Changing a nanobody against a secreted bacterial protein

The target was a secreted protein from Pseudomonadota, or possibly one domain of it: MRILPSLVLAAGLLSGSAAWADPVPADKMDYVGNWQGKDMQLSLSKEGKVEYKRGRPNDQVNLSIDLKGFKGNNFEAGVAFVRTTFVVSKPPHREDGKWKMTVDGVELTRAD

The starting binder was a nanobody (VHH), numbered sequentially along its chain: QLQLQESGPGLVKPSETLSLTCTVSGGSVATSFILWSWIRQPPGKGLEWIGHISHVGDAKYNPSLKNRVTISVDTSKNQFSLKLSSVTAADTAVYYCARTDMLTGKITSRGQGTLVTVSS

The predicted pose of the binder on its target:
Amino acid sequence: MRILPSLVLAAGLLSGSAAWADPVPADKMDYVGNWQGKDMQLSLSKEGKVEYKRGRPNDQVNLSIDLKGFKGNNFEAGVAFVRTTFVVSKPPHREDGKWKMTVDGVELTRAD
Amino acid sequence: QLQLQESGPGLVKPSETLSLTCTVSGGSVATSFILWSWIRQPPGKGLEWIGHISHVGDAKYNPSLKNRVTISVDTSKNQFSLKLSSVTAADTAVYYCARTDMLTGKITSRGQGTLVTVSS
Repeated sequence: MRILPSLVLAAGLLSGSAAWADPVPADKMDYVGNWQGKDMQLSLSKEGKVEYKRGRPNDQVNLSIDLKGFKGNNFEAGVAFVRTTFVVSKPPHREDGKWKMTVDGVELTRAD
Repeated sequence: QLQLQESGPGLVKPSETLSLTCTVSGGSVATSFILWSWIRQPPGKGLEWIGHISHVGDAKYNPSLKNRVTISVDTSKNQFSLKLSSVTAADTAVYYCARTDMLTGKITSRGQGTLVTVSS
């Protein structure tokens, strides 16, 4: 049987395993932290682990997912082959002594 | 509690376009890992998936309908919509909008449904 492109396997092996997410790039480190807004919690680690809660208890999305990268201000995250985009209309910035960003239309404040 | 409500004409003439809107309340259409779906049930038949869309506009359609169907999302109005062109009597059905978990495929919320009759 013909071998599949080894580049995909090598990238997985060099990154240590499928259990590791892609690390947050140096120019995106302001995204790292624990963010809270109306009916949304978003936590991003330096290692690219994302904890995401959205909505009320009876219709809540509640996921532990892996960062898949940034495109402009937006980032993608998911598990295995399923990924989706988090739309960041206002990237991390300082406002009244707090870190703020707007994700999927929700203003978030970072707890640090 | 999240609610979905279908709206649009209940009577559509053959060859015209069926147009429905789903208004979401008590939650946000702009939610990652959710698919906003349209399904229908013709009289005396089972449920048929029409298609779905994510909040960033990535849509997929039932292959049997894809030449005639368009699903759109408007996050500023908290709505998503269905257009089905060139309708015939075979398109008479109860139409439902639904919230579907992207990972499991499970419907987590569904509208009450609206009957659309295709008739002269």

All structures were computed, and every binding outcome was a prediction drawn from a modelled interface rather than a measurement.

For the binder carrying p.Gly105Arg, association with the target was predicted to be favored over the starting baseline. Neither glycine nor arginine at this CDR3 position made lasting contact with the target, so the contacts did not explain the gain. The change entered the baseline.

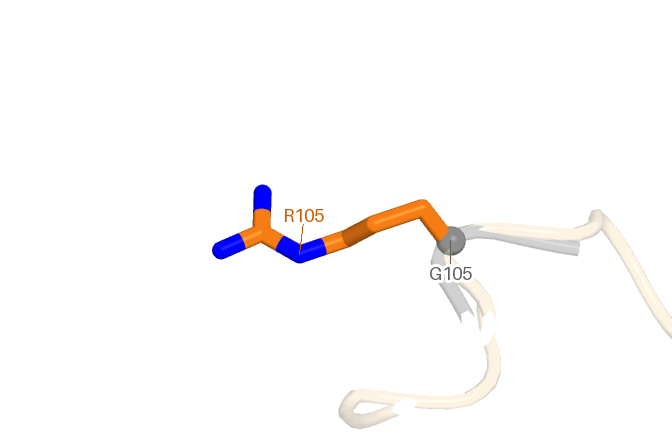
The p.Gly105Arg site, with the old residue gray and the new one orange; target residues, blue in close-ups, are too distant to appear here. Only one of the repeated predictions is pictured each time, with dashes for its possible hydrogen bonds; the discussion ignores those that don't recur across predictions.

When p.Ser32Val was introduced into CDR1, predicted binding weakened greatly. Serine had rested against target Tyr52 and Phe86 and hydrogen-bonded to target Asp104 and the Thr85 backbone. Valine kept the aromatic contacts and added target Thr84, but lacked a hydroxyl and lost those bonds. Binder His55 gained a bond to the Thr85 backbone, while binder Leu103 lost target Leu63. The site probably needed a small polar residue, and serine stayed.

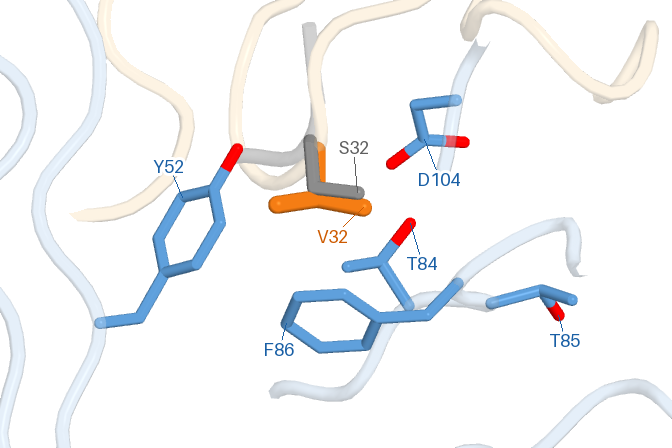
The p.Ser32Val change with target Tyr52, Thr84, Thr85, Phe86 and Asp104.

In the model, p.Gly26His appeared to leave the nanobody better at binding. This CDR1 position had no consistent target contact before or after, although binder framework residue Leu2 gained a backbone hydrogen bond to target Asp59. The benefit may therefore have been indirect. His26 was carried forward alongside Arg105.

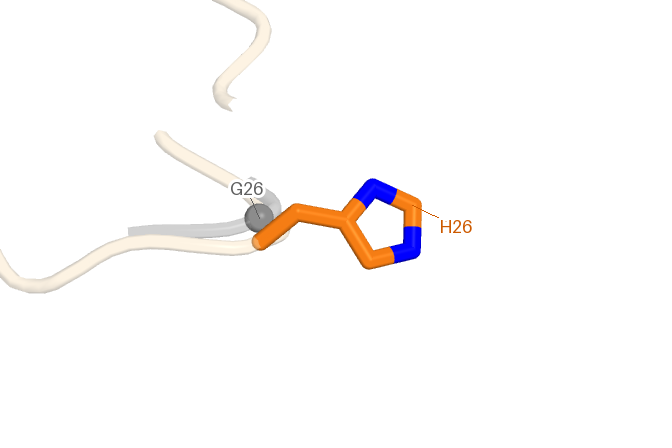
The p.Gly26His change, with no target residue near enough to draw.

With p.Ser54Asp in CDR2, predicted association was on par with the baseline. Serine had made no regular contact, and aspartate only grazed target Thr84, while binder His55 lost its packing against target Asp104. The new carboxylate seemed to find no useful partner and was not kept.

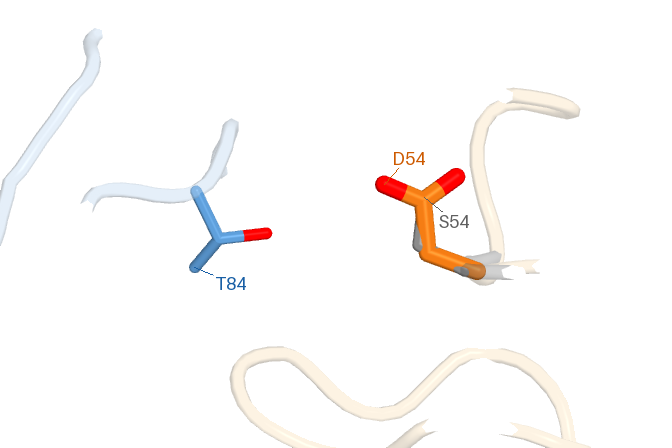
The p.Ser54Asp change beside target Thr84.

Introducing p.Ala30Thr into CDR1 improved predicted binding greatly. Alanine had made a backbone hydrogen bond to target Arg54 and leaned on target Asp104. Threonine kept that bond and added hydrogen bonds to Arg54 and the Asp104 backbone, suggesting that its hydroxyl satisfied polar groups a methyl could not.

Nearby, binder His26 now met target Arg56, binder Thr31 met target Val61, and binder Ser32 gained a backbone hydrogen bond to target Tyr52. Ser32 lost its bond to the target Thr85 backbone, and binder Met102 left target Thr84. Thr30 joined the baseline.

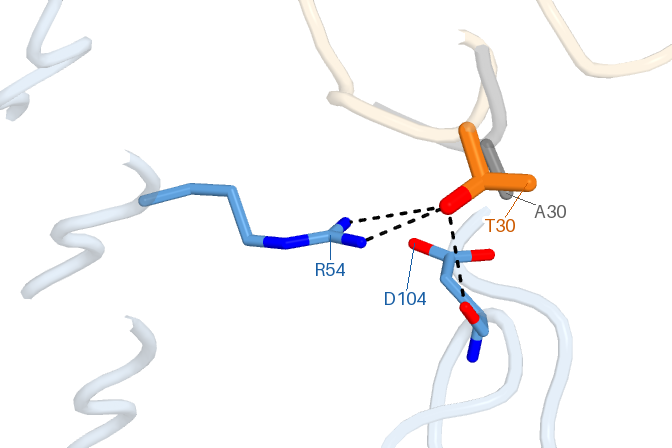
The p.Ala30Thr change with target Arg54 and Asp104.

As modelled, p.Thr31Val left the nanobody much worse at binding. Threonine in CDR1 had touched target Arg54 and Val61, whereas valine retained only Arg54. Binder Leu2 and Ser28 lost hydrogen bonds to target Asp59 and Arg54, respectively, and binder His26 lost target Arg56. New contacts from binder Ser32, Phe33 and Met102 did not compensate. Since valine resembles threonine in shape, the hydroxyl may have helped position the loop. The change was dropped.

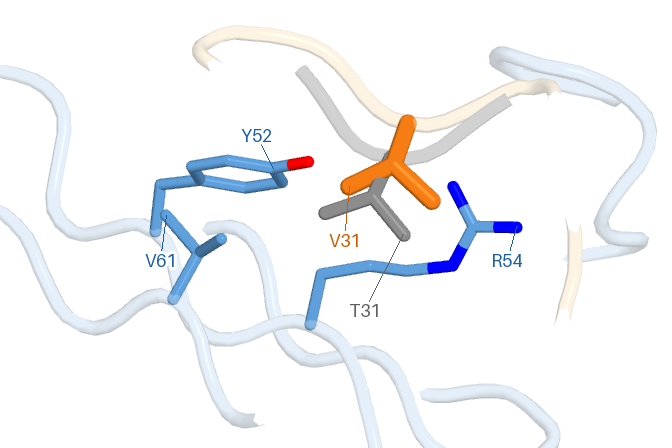
The p.Thr31Val change with target Tyr52, Arg54 and Val61.

For the binder carrying p.Arg105Lys, computed association roughly matched the baseline. Neither positively charged side chain engaged the target steadily, and the contact between binder His26 and target Arg56 disappeared without evident cost. Arginine stayed.

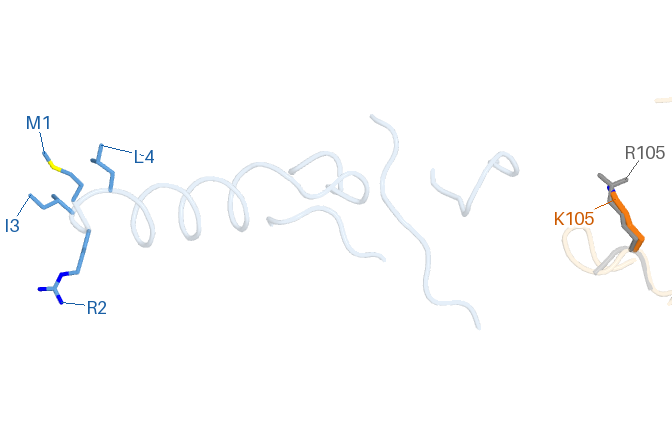
The p.Arg105Lys change with target Met1, Arg2, Ile3 and Leu4.

When p.Ser32Arg was introduced, predicted binding fell sharply. Serine had lain against target Tyr52 and Phe86, with a backbone hydrogen bond to Tyr52. With arginine, no reliable bound arrangement emerged, so new contacts could not be assigned. A long charged side chain plausibly did not fit a site where even valine had fared poorly. Serine was retained.

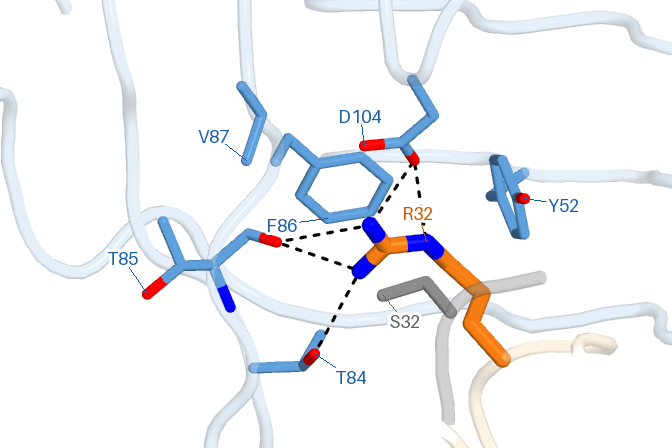
The p.Ser32Arg change with target Tyr52, Thr84, Thr85, Phe86, Val87 and Asp104.

In the model, p.Ser37Arg left the nanobody no better or worse at binding. Neither residue at this end of CDR1 held a target contact, which may explain why the extra bulk was tolerated. Binder His26 lost target Arg56, and the change was not adopted.

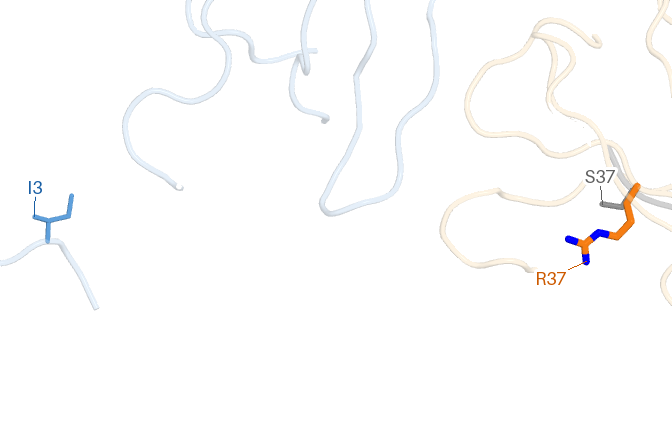
The p.Ser37Arg change with target Ile3.

With p.Lys60Gln in CDR2, association was predicted to be level with the baseline. Neither lysine nor glutamine had a persistent target partner, so the positive charge seemed dispensable. The baseline stood.

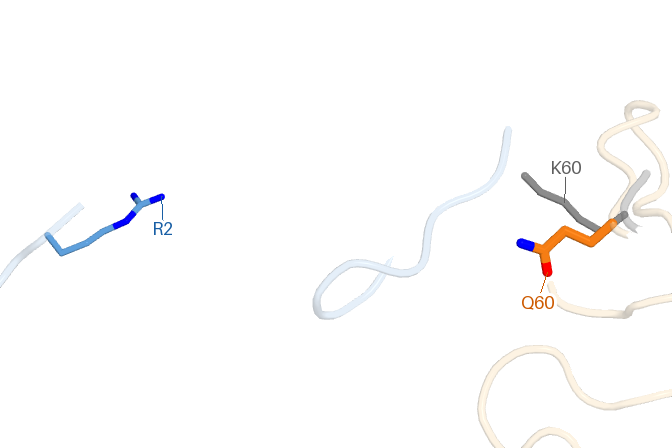
The p.Lys60Gln change with target Arg2.

Introducing p.Ser28Ala into CDR1 left predicted binding about the same. Removing the hydroxyl reduced a hydrogen bond with target Arg54 to a glancing touch. Binder His26 also lost target Arg56, and binder His55 lost its bond to the target Thr85 backbone. Serine stayed, but its bond appeared expendable, perhaps because binder Thr30 still held Arg54.

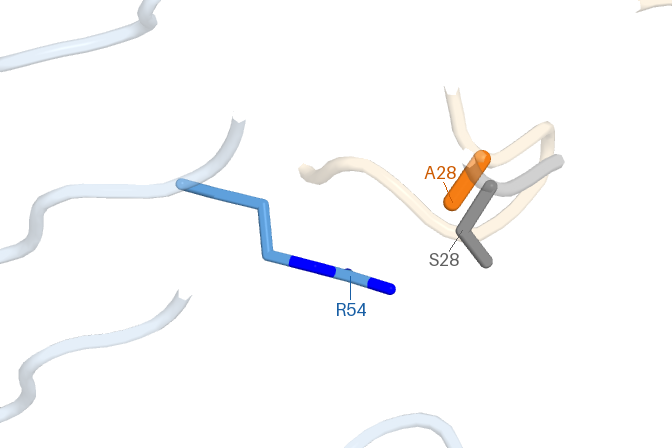
The p.Ser28Ala change beside target Arg54.

As modelled, p.Tyr61Leu neither helped nor harmed binding. This CDR2 position lacked stable target contacts with either an aromatic or an aliphatic side chain. The bond from binder His55 to the target Thr85 backbone was again lost with little consequence. Leucine was not kept.

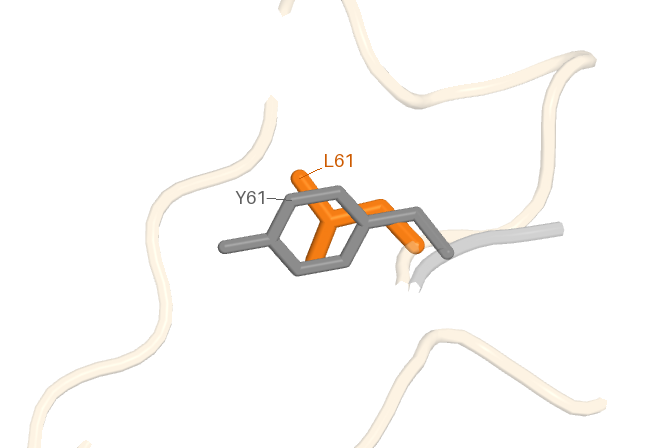
The p.Tyr61Leu change, with no target residue within drawing range.

For the binder carrying p.Tyr61Phe, predicted association was comparable to the baseline. The ring did not engage the target with or without its hydroxyl, and the only contact lost was between binder His26 and target Arg56. Tyrosine remained.

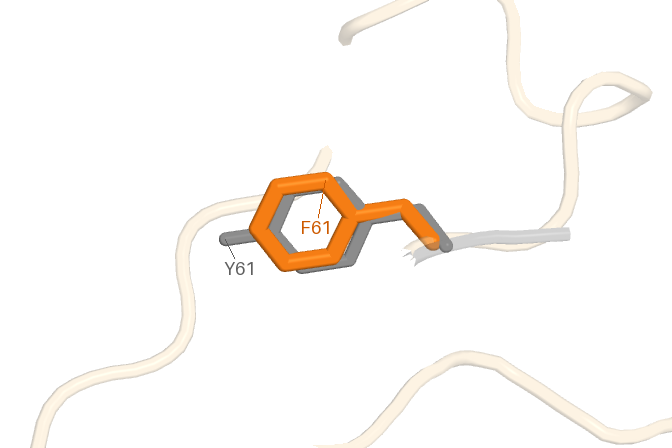
The p.Tyr61Phe change, with no target residue close enough to show.

When p.Asp58Gly was introduced into CDR2, computed binding hardly moved. Neither residue made sustained target contact, suggesting that the carboxylate contributed little. Binder His26 lost target Arg56 and binder His55 lost its bond to the target Thr85 backbone. The change was set aside.

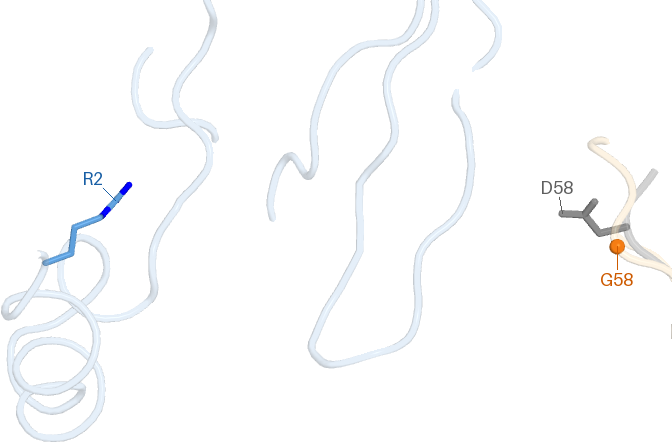
The p.Asp58Gly change with target Arg2.

In the model, p.Phe33Leu made the nanobody far worse at binding. This CDR1 phenylalanine had nestled among target Leu63, Ile65, Gly78, Thr84 and Phe86, a largely hydrophobic patch on the strands. The leucine variant could not be placed with confidence, leaving its contacts unknown. Leucine is also hydrophobic, so the ring's size and flat shape probably mattered. Phenylalanine stayed.

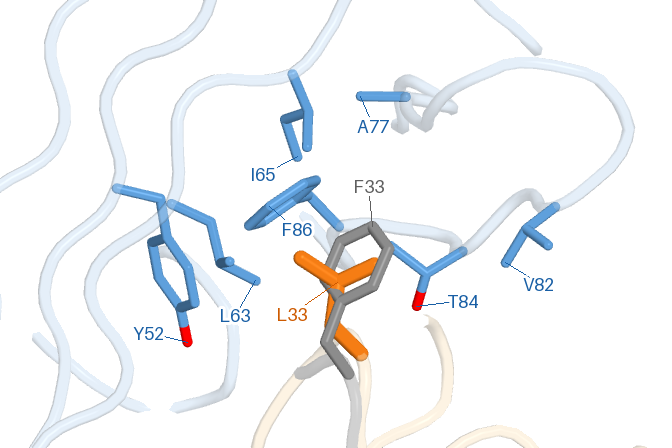
The p.Phe33Leu change with target Tyr52, Leu63, Ile65, Ala77, Val82, Thr84 and Phe86.

With p.Arg105Leu, predicted association was on par with the baseline. Leucine, like arginine, had no lasting target partner, and binder His26 lost target Arg56. That an uncharged residue did as well argued against charge as the source of the earlier gain over glycine. Arginine was retained.

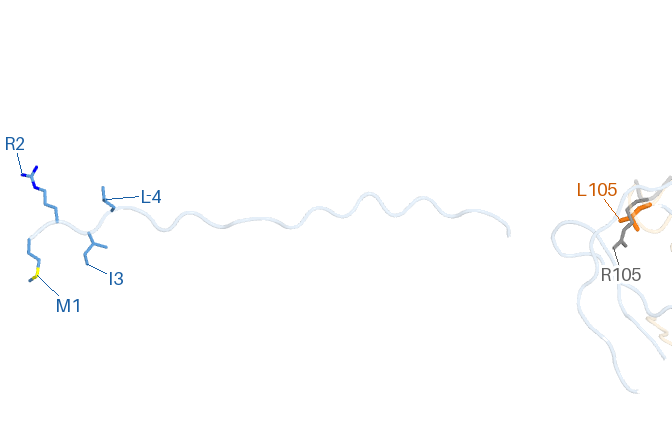
The p.Arg105Leu change with target Met1, Arg2, Ile3 and Leu4.

Introducing p.Phe33Tyr weakened predicted binding greatly. Tyrosine kept target Leu63, Gly78 and Thr84, added Val82, and hydrogen-bonded to the Val79 and Val82 backbones, but lost Ile65 and Phe86. Binder Ser32 gained target Thr84, while binder Leu103 lost target Leu63 and binder His26 lost target Arg56. Accommodating the hydroxyl seemed to draw the ring out of its hydrophobic seat, a cost the new bonds did not repay. The change was rejected.

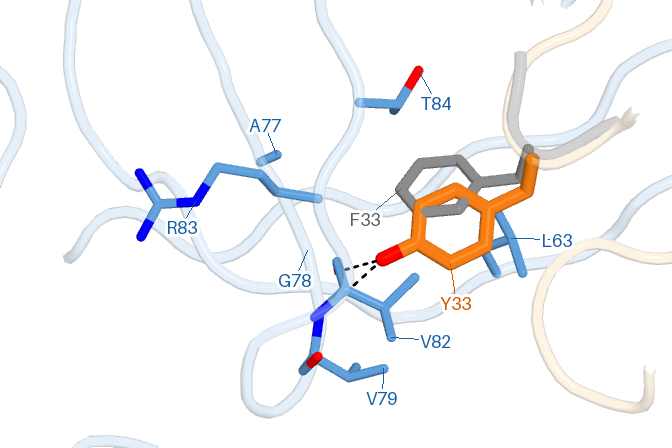
The p.Phe33Tyr change with target Leu63, Ala77, Gly78, Val79, Val82, Arg83 and Thr84.

As modelled, p.Arg105His left binding essentially unchanged. Histidine made no more regular contact than arginine, and binder His26 again lost target Arg56. With such different side chains performing alike, replacing flexible glycine may have been what mattered, though the contacts could not confirm this. Arginine stayed.

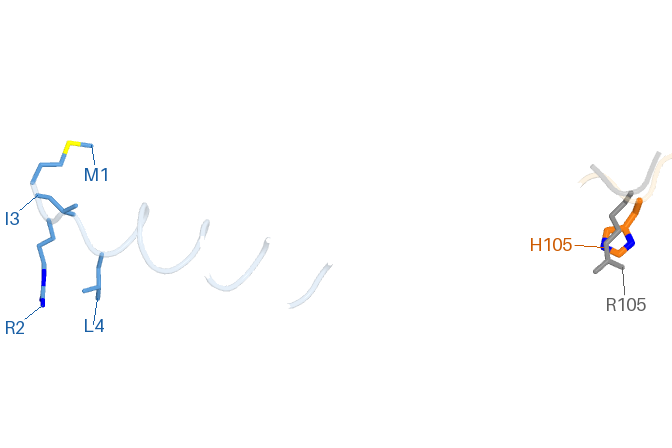
The p.Arg105His change with target Met1, Arg2, Ile3 and Leu4.

For the binder carrying p.His55Asn, association was predicted to be strongly disfavored relative to the baseline. Histidine in CDR2 had hydrogen-bonded to target Asp104 and the Thr85 backbone, whereas asparagine merely brushed those residues and Thr84. Although polar, it probably lacked the reach or geometry to bridge the same partners. Histidine was kept.

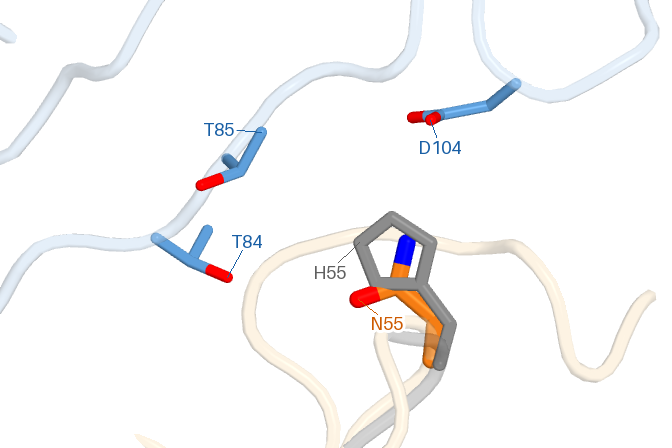
The p.His55Asn change with target Thr84, Thr85 and Asp104.

The best design combined p.Gly26His, p.Ala30Thr and p.Gly105Arg. Its interface was modelled with confidence, and it was predicted to bind far better than the starting nanobody.

Its sequence was: QLQLQESGPGLVKPSETLSLTCTVSHGSVTTSFILWSWIRQPPGKGLEWIGHISHVGDAKYNPSLKNRVTISVDTSKNQFSLKLSSVTAADTAVYYCARTDMLTRKITSRGQGTLVTVSS

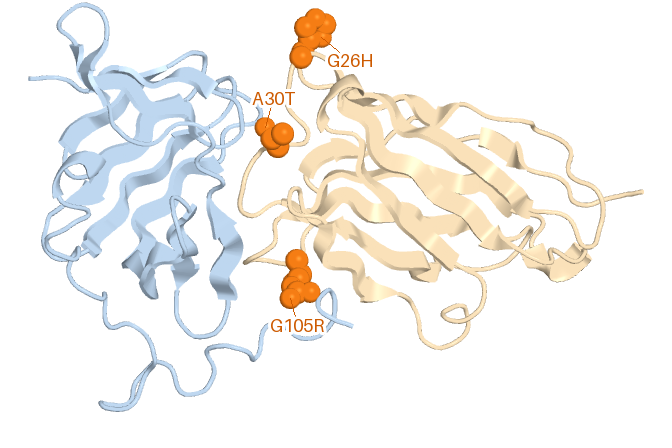
The whole final complex, with the target pale blue, the binder pale orange and the changed side chains His26, Thr30 and Arg105 as orange spheres.

The predictions favored an interface carried mainly by CDR1. Binder position 33 called for phenylalanine against the target's hydrophobic patch around Leu63, Ile65 and Phe86. Beside it, small hydroxyl-bearing residues were preferred: threonine at 30 to bond with target Arg54 and Asp104, threonine at 31 against target Arg54 and Val61, and serine at 32 against target Tyr52 and Phe86. In CDR2, histidine at 55 was favored for bridging target Thr85 and Asp104. Binder Ile34, Met102 and Leu103 added hydrophobic contacts, and binder Leu2 and Arg99 held target Asp59, but none of these was varied.

At the margins of the binder, the predictions favored histidine over glycine at 26 and any tested replacement for glycine at 105, and were indifferent to the changes tried at 28, 37, 54, 58, 60 and 61. They argued against valine at 31, valine or arginine at 32, leucine or tyrosine at 33, and asparagine at 55. At these central positions, even conservative changes carried a large predicted cost.